Redesigning a minibinder for a hydratase

The target is a hydratase, or possibly one domain of it: MSELPAERPSGSFDPRAGAARLAAAWRKRTRLAELPPEERPADVAQAYALQAALQQAMGDGSVGWKIAGGSVNGLKASPHGAPLFGFLREPCVHPSGAVLAAPPASAVFTLEVEVALRFGRAAAPAEEPFDPAGMLDAAFLAVEVVCSRFVDRKAVGVPSFIGDDAGFHAFILGDPLPLGAASPLLGEPATLWHHDEQVGPALAGDDRTDPLQSMALFWRHAAQQRWSVPAGAIVSTGTLIKPWDTAGPGTYEGRLGAARVVFSIADIAV

The starting minibinder is: MTKSEIFAFARRRAKSAKQYYRILALLFQIMDAADGDGYVDSYGKNKRERKKYIRLLIRALERVLAE

Co-folded model of the target and the binder:
């Protein structure tokens, strides 16, 4: 005759229900006000458990990772002192020239111009330091399209936002960038244009994400997670522009030196 | 070490564009590992593992600088 409830283990967060809810919202192109209280991650560890469960629930492969908030000033503003990571769902990765469907009703896209790095071989971050000369075989100019499954991503808090794949929606791969040239990737300004109008000015100094700094942050996170980085994986290293938070329909072009990445956002019918 | 100091060191010490890129990557990783604050490792990272990682990075940097 047992009179005591079963002892609950410390850290008994089960991310599966929240992940299923986020997955359903993603597939149906609907948005959530928030997760139910029992499904909410309480901290960064639970947040990434939820994100991993979401990746599992979506069931389509990942081509790699995205990084947000890795600039000097981004890290200072972070409530947990680290950037945000997310996975790049394979069906959401598009070549330059893509036409994206309009965002879900009442949502807007946020656009970020970035440098994406591709691994030419597998790597084990827990066992070796990041070595760009030995590991990478390509770099690209790219755009990340951010659109959270939450109506107000800021109101739900950072752990829920991380669990929502850090707001990832789509990723556009553009022109290749030279890998072997010192400093051009690290110092060149990037911009975003809507038709003929610049809408995304370059970030500079401590506001700017630097690709190699982002990779240091990614490498530590991946080592701690004991991730393998497969050959062909892509890491997008964070925004080089002030994010464009009110993207409407039309044609967009990211620019970095001679490199371009182009895409369009379709009009909403009423 | 600041981001500006990392770039300055790499410019001063690198003998080639390839070496410059490798020095930057290693110094950014050392700076991140040494700062250690604020990132919560869901898998229980400890001080001993962080020190081991920093030593690995320093050895890699010494190898690059010796080239």
């Amino acid at each position: 005759m047992s009179e005591l409830p079963a002892e609950r283990p410390s850290g008994s967060f089960d991310p599966r229900a929240g992940a299923a809810r986020l997955a359903a919202a993603w597939r149906k192109r609907t948005r959530l006000a928030e997760l139910p209280p029992e499904e909410r991650p309480a901290d960064v560890a639970q947040a990434y458990a939820l994100q991993a469960a979401l990746q599992q629930a979506m069931g389509d492969g990942s081509v790699g990772w995205k990084i947000a908030g890795g600039s000097v000033n981004g890290l200072k503003a972070s409530p947990h002192g680290a950037p945000l990571f997310g996975f790049l769902r394979e069906p959401c990765v598009h070549p330059s020239g893509a036409v994206l469907a309009a965002p879900p009703a009442s949502a807007v896209f946020t656009l970020e111009v970035e440098v994406a790095l591709r691994f030419g071989r597998a790597a084990a971050p827990a066992e070796e330091p990041f070595d760009p000369a030995g590991m990478l075989d390509a770099a690209f100019l790219a755009v990340e399209v951010v659109c959270s499954r939450f109506v107000d991503r800021k109101a739900v808090g950072v752990p829920s936002f991380i669990g929502d794949d850090a707001g990832f929606h789509a990723f556009i791969l553009g022109d290749p960038l030279p890998l072997g040239a010192a400093s051009p990737l690290l110092g060149e300004p990037a911009t975003l244009w809507h038709h003929d109008e610049q809408v995304g000015p370059a970030l500079a100094g401590d506001d700017r994400t630097d690709p190699l700094q982002s990779m240091a942050l990614f490498w530590r996170h991946a080592a701690q997670q004991r991730w393998s980085v497969p050959a062909g994986a892509i890491v997008s290293t964070g925004t080089l522009i002030k994010p464009w938070d009110t993207a409407g329909p039309g044609t967009y072009e990211g620019r970095l030196g001679a490199a371009r990445v182009v895409f369009s956002i379709a009009d909403i019918a009423v | 070490m600041t981001k500006s100091e990392i770039f300055a060191f790499a410019r001063r010490r690198a003998k080639s564009a390839k070496q410059y890129y490798r020095i930057l990557a290693l110094l950014f990783q050392i700076m991140d590992a040494a700062d250690g604050d604020g990132y919560v490792d869901s898998y229980g990272k400890n001080k001993r593992e962080r020190k081991k990682y920093i030593r690995l990075l320093i050895r890699a940097l010494e190898r690059v600088l010796a080239e």

Every structure and every change in binding described here comes from computation, not from measurement.

The first step puts lysine in place of Leu56, in the binder's third helix. The starting design, our current lead, has no reliable placement on the target, so the leucine has no known partners. Predicted binding seems weaker than for the lead. The variant has no reliable placement either, so contacts cannot explain the drop.

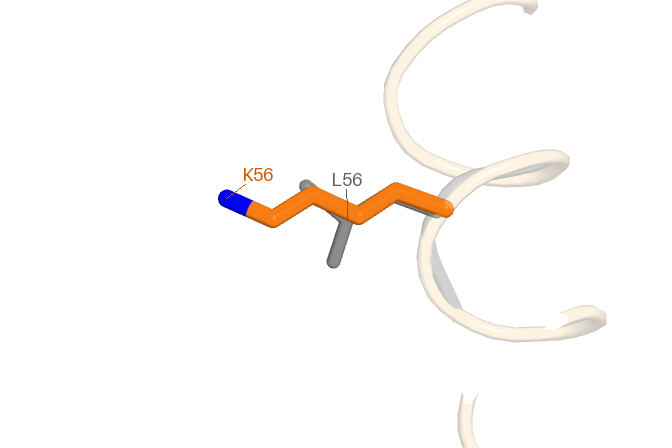
Lysine in place of Leu56, with the old binder overlaid on the new pose and no target residue near enough to draw; close-ups show old side chains in gray, new ones in orange and target residues in blue. In every panel, a dashed line is a polar contact in that particular model; the text counts only contacts that most of the models share.

Next come glutamine in place of Arg22 in the second helix, asparagine in place of Asp41 in a loop, and isoleucine in place of Leu56, all without established contacts. Together they push predicted binding downward. The pose stays uncertain, and the loss cannot be assigned to any one replacement.

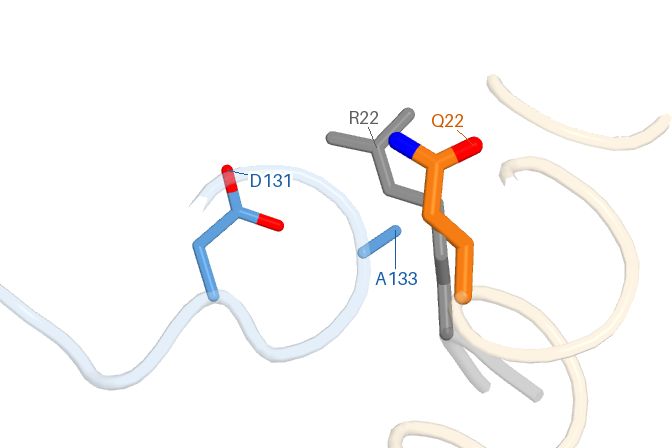
Glutamine in place of Arg22, beside target Asp131 and Ala133.

With tyrosine in place of Asp32, a second-helix residue with no known partner, the binder is expected to bind less readily. No trustworthy interface emerges. The lost negative charge or the added bulk could be responsible.

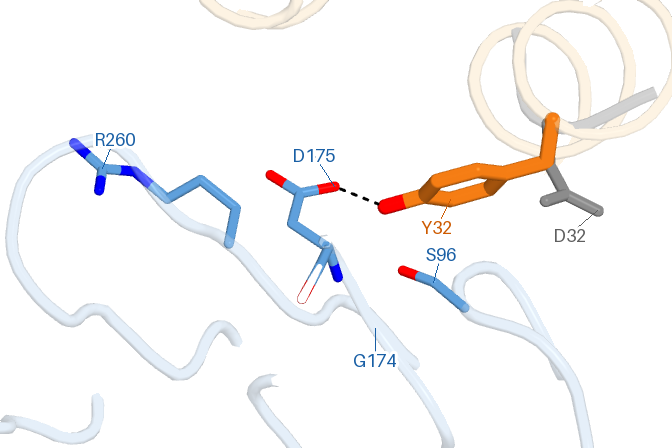
Tyrosine in place of Asp32, with the old binder overlaid on the new pose, near target Ser96, Gly174, Asp175 and Arg260.

The fourth step tries serine in place of Phe7 in the first helix, with histidine in place of Phe28 and asparagine in place of Gln29 in the second. None has a defined contact. Modelled binding drops, and the pose remains unsettled. Giving up two phenyl rings may leave less nonpolar surface to bury.

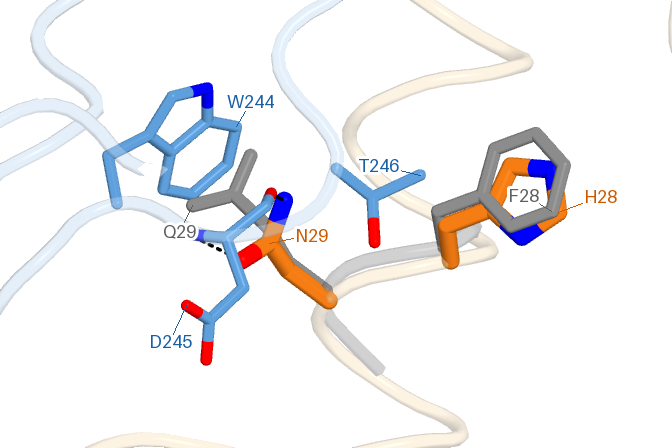
Asparagine in place of Gln29 and histidine in place of Phe28, with the old binder overlaid on the new pose, near target Trp244, Asp245 and Thr246.

Now arginine goes in place of Lys18 and histidine in place of Arg22, both in the second helix, along with arginine in place of the loop residue Lys45. Their original partners are unknown. Predicted binding looks lower than for the current lead, and no dependable contacts appear to say why.

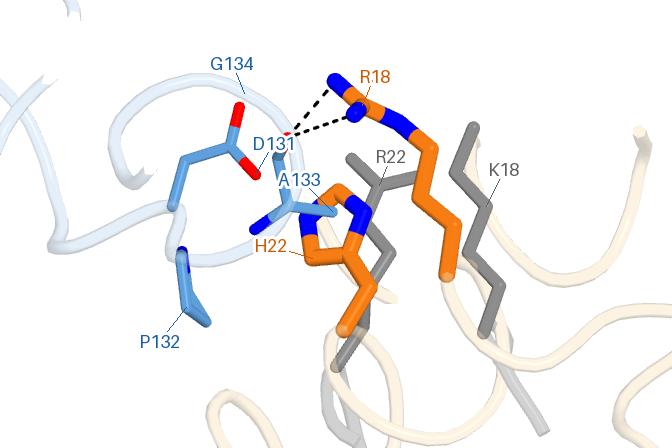
Histidine in place of Arg22 and arginine in place of Lys18, beside target Asp131, Pro132, Ala133 and Gly134.

Glutamine in place of Leu56, still without a defined partner, sends computed binding down. The binder again finds no convincing position. Both lysine and glutamine have polar tips, which suggests that this position prefers something greasier.

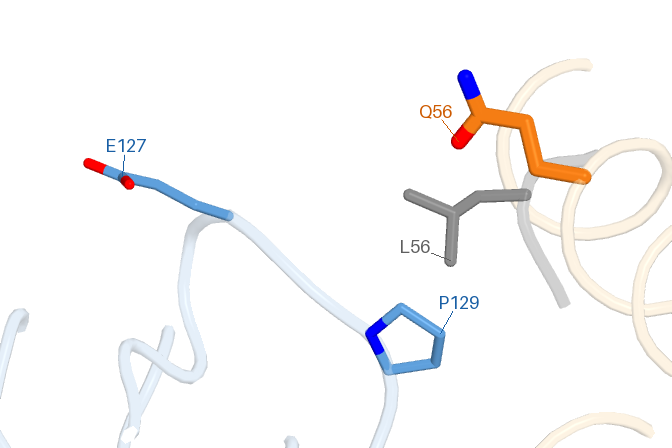
Glutamine in place of Leu56, beside target Glu127 and Pro129.

With phenylalanine in place of that same leucine, the binder is predicted to bind about as before. The pose is still uncertain, but the result fits a preference for a hydrophobic side chain. Isoleucine was tried only with other replacements, so it does not settle the point. The lead keeps its leucine.

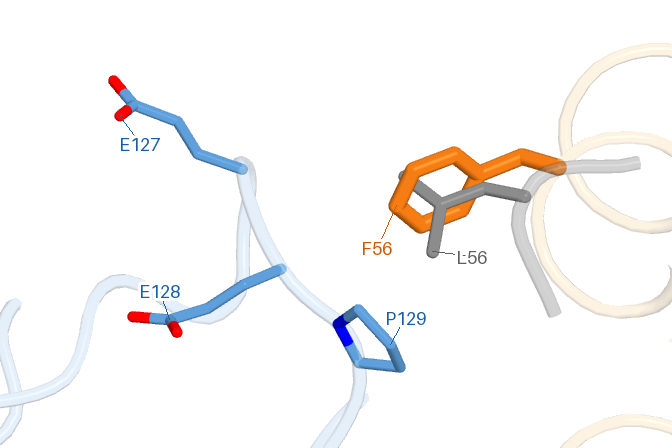
Phenylalanine in place of Leu56, beside target Glu127, Glu128 and Pro129.

The eighth step puts valine in place of Phe28, whose partners are undefined. Binding falls in the model, with no firm pose to interpret. Valine is smaller and, being branched near the backbone, less comfortable in a helix, and either could matter.

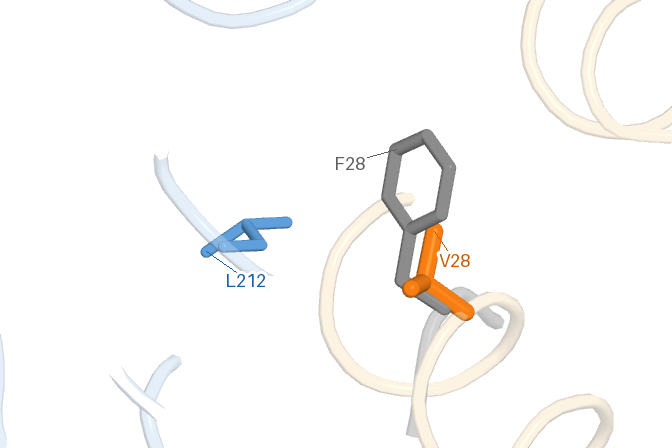
Valine in place of Phe28, with the old binder overlaid on the new pose, near target Leu212.

Next door, serine goes in place of Gln29, also without known contacts. Expected binding strength is below that of the current lead. The placement stays doubtful, though serine may simply lack glutamine's reach.

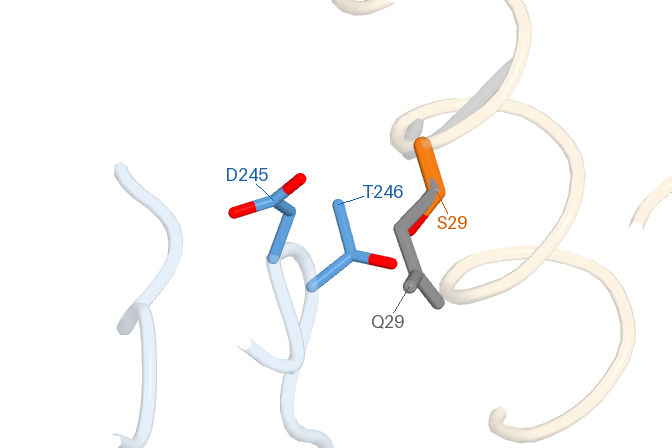
Serine in place of Gln29, with the old binder overlaid on the new pose, near target Asp245 and Thr246.

The tenth step combines arginine in place of Phe7, phenylalanine in place of Gln29 and isoleucine in place of Tyr53 in the third helix, none with an established partner. The combination lowers predicted binding. No credible interface forms, and the three effects cannot be separated.

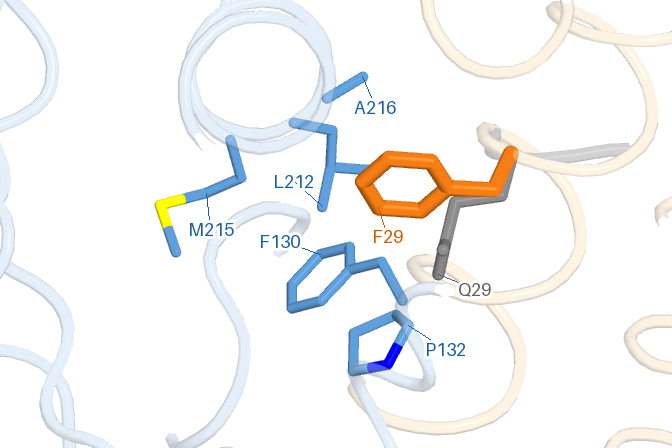
Phenylalanine in place of Gln29, with the old binder overlaid on the new pose, near target Phe130, Pro132, Leu212, Met215 and Ala216.

With phenylalanine in place of Leu57, another third-helix residue without defined contacts, the binder is predicted to engage the target less readily. The pose remains unresolved and offers no explanation. The starting design is still the lead.

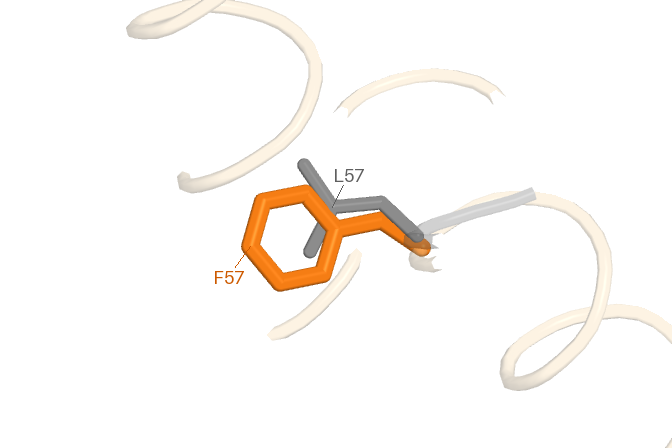
Phenylalanine in place of Leu57, with the old binder overlaid on the new pose and no target residue near enough to draw.

The twelfth step tries phenylalanine in place of Lys45, the loop residue with no known partner. Modelled binding rises sharply, and this variant becomes the current lead. The binder now has a well-defined position, with the new ring resting against Ala223 and Gln224 in a target helix. A flat, nonpolar ring can probably cover the alanine's methyl group and the glutamine's carbon chain better than a flexible, charged side chain can. That may be enough to anchor the loop and settle the whole interface.

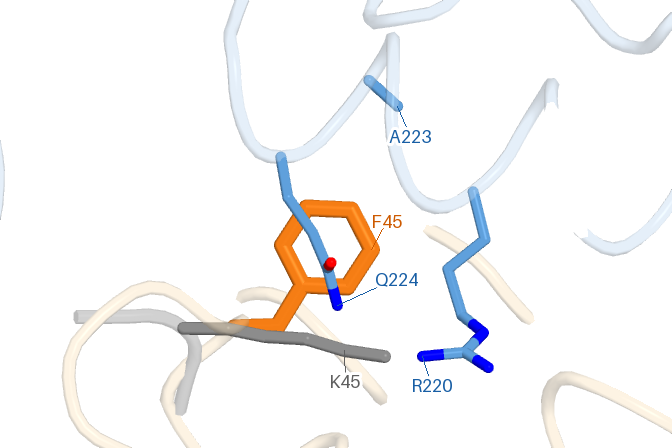
Phenylalanine in place of Lys45, beside target Arg220, Ala223 and Gln224.

In the same loop, glutamate goes in place of Tyr43, which lies against the target's Val44, Ala45 and His221. Predicted binding is far weaker than for the current lead. Of those partners, glutamate keeps only Val44. The ring probably bridges this partly hydrophobic patch, while a shorter, charged side chain covers less of it and is costly to shield from water. Tyr43 stays.

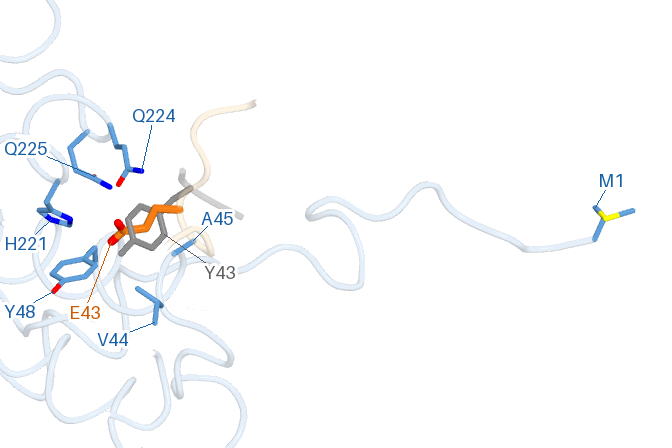
Glutamate in place of Tyr43, beside target Met1, Val44, Ala45, Tyr48, His221, Gln224 and Gln225.

The fourteenth step brings asparagine in place of Lys3 in the first helix, plus proline in place of Ala17 and arginine in place of Lys18 in the second. Lys3 touches target Asp210, Ala17 has no consistent contact, and Lys18 rests on target Ala133. The trio pushes predicted binding upward, and all three are carried into the new lead.

Asn3 forms a hydrogen bond with target Gln213, while Pro17 just grazes Ala181. Arg18 still lies against Ala133 and adds a hydrogen bond to its backbone. The binder's Phe28 also picks up contact with Asp210. The new hydrogen bonds are a plausible source of the gain, but no replacement can claim it alone. Arg18 was also part of the fifth step's predicted loss, with different companions and a different lead.

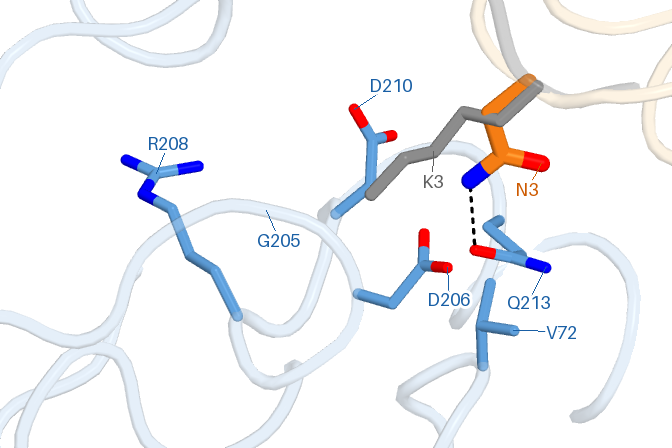
Asparagine in place of Lys3, beside target Val72, Gly205, Asp206, Arg208, Asp210 and Gln213.

Next are asparagine in place of Phe28, methionine in place of Gln29 and aspartate in place of Asn46 in the loop. Phe28 sits against the target's Asp210, Leu212 and Gln213. Gln29 touches Phe130 and Ala216 and makes a hydrogen bond to the Phe130 backbone, while Asn46 has no lasting contact. The variant is expected to bind much less readily, and the defined pose disappears.

Asparagine cannot match the ring's nonpolar surface, and methionine cannot donate glutamine's hydrogen bond. Both explanations fit the earlier predicted losses with valine at 28 and serine at 29, though this step cannot apportion blame or clear the aspartate. The lead is unchanged.

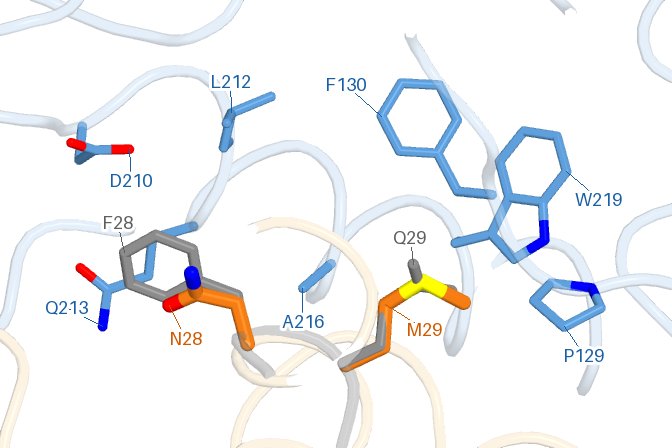
Methionine in place of Gln29 and asparagine in place of Phe28, with the variant overlaid on the earlier design's pose, near target Pro129, Phe130, Asp210, Leu212, Gln213, Ala216 and Trp219.

The sixteenth step tries tyrosine in place of Phe7, which only brushes the target's Leu186 and Asp210. Binding rises in the model, and the replacement is kept. Tyrosine retains the ring and adds a hydroxyl, which forms a hydrogen bond with Asp210 and probably turns a marginal contact into a useful one. The predicted gain comes even though the binder's Phe28 loses touch with Asp210 and its Tyr43 loses a hydrogen bond to His221.

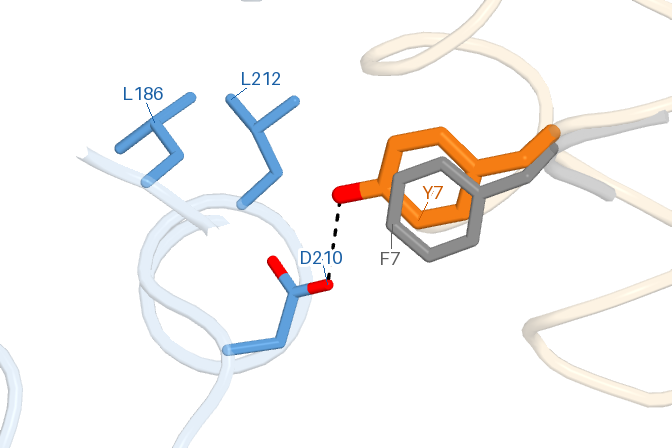
Tyrosine in place of Phe7, beside target Leu186, Asp210 and Leu212.

This is the best design overall. It carries Asn3, Tyr7, Pro17, Arg18 and Phe45, has a confidently modelled interface, and is predicted to bind far better than the start: MTNSEIYAFARRRAKSPRQYYRILALLFQIMDAADGDGYVDSYGFNKRERKKYIRLLIRALERVLAE

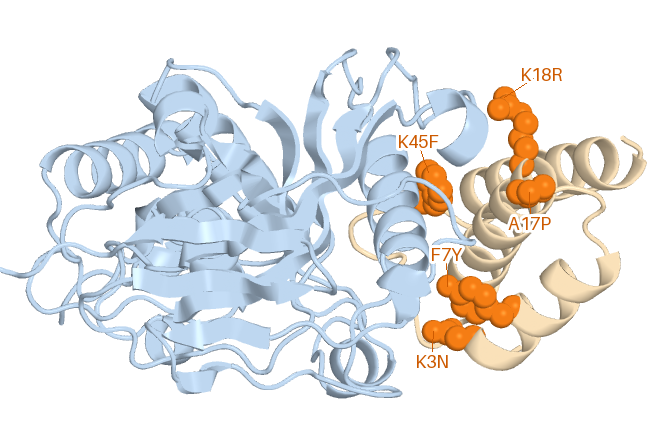
The final complex, with the target in pale blue, the binder in pale orange and the side chains that differ from the start as orange spheres.

For this target, the predictions most clearly favor aromatic rings in the binder's loop: phenylalanine at 45 against Ala223 and Gln224, and tyrosine at 43 across Val44, Ala45 and His221. In the first helix they favor tyrosine at 7, which offers a hydrogen bond to target Asp210. Asn3 and Arg18 add hydrogen bonds to Gln213 and the Ala133 backbone, although their support comes only as a group with Pro17.

The second helix supplies much of the remaining modelled interface. It calls for a large hydrophobic ring at 28 against target Leu212 and Gln213, and for glutamine at 29 to reach the Phe130 backbone. The binder's Arg22 and Asp32 form salt bridges with target Asp131 and Arg220, so those charges look worth keeping. Its Tyr21, never varied, spreads over Pro132, Ala133, Gly180, Ala181 and Leu212. In the third helix, Tyr53 meets target Arg220 and Ala223, while Leu56 and Leu57 join the second helix's Leu26 around target Pro129.

The predictions argue against glutamate at 43, lysine at 45, a smaller side chain at 28 or 29, tyrosine at 32 and polar residues at 56. Extra bulk is no general remedy either, since phenylalanine brings no predicted gain at 56 and a loss at 57. The comparisons at 32, 56 and 57, like the single replacements at 28 and 29, predate a reliable pose and are the more tentative lessons.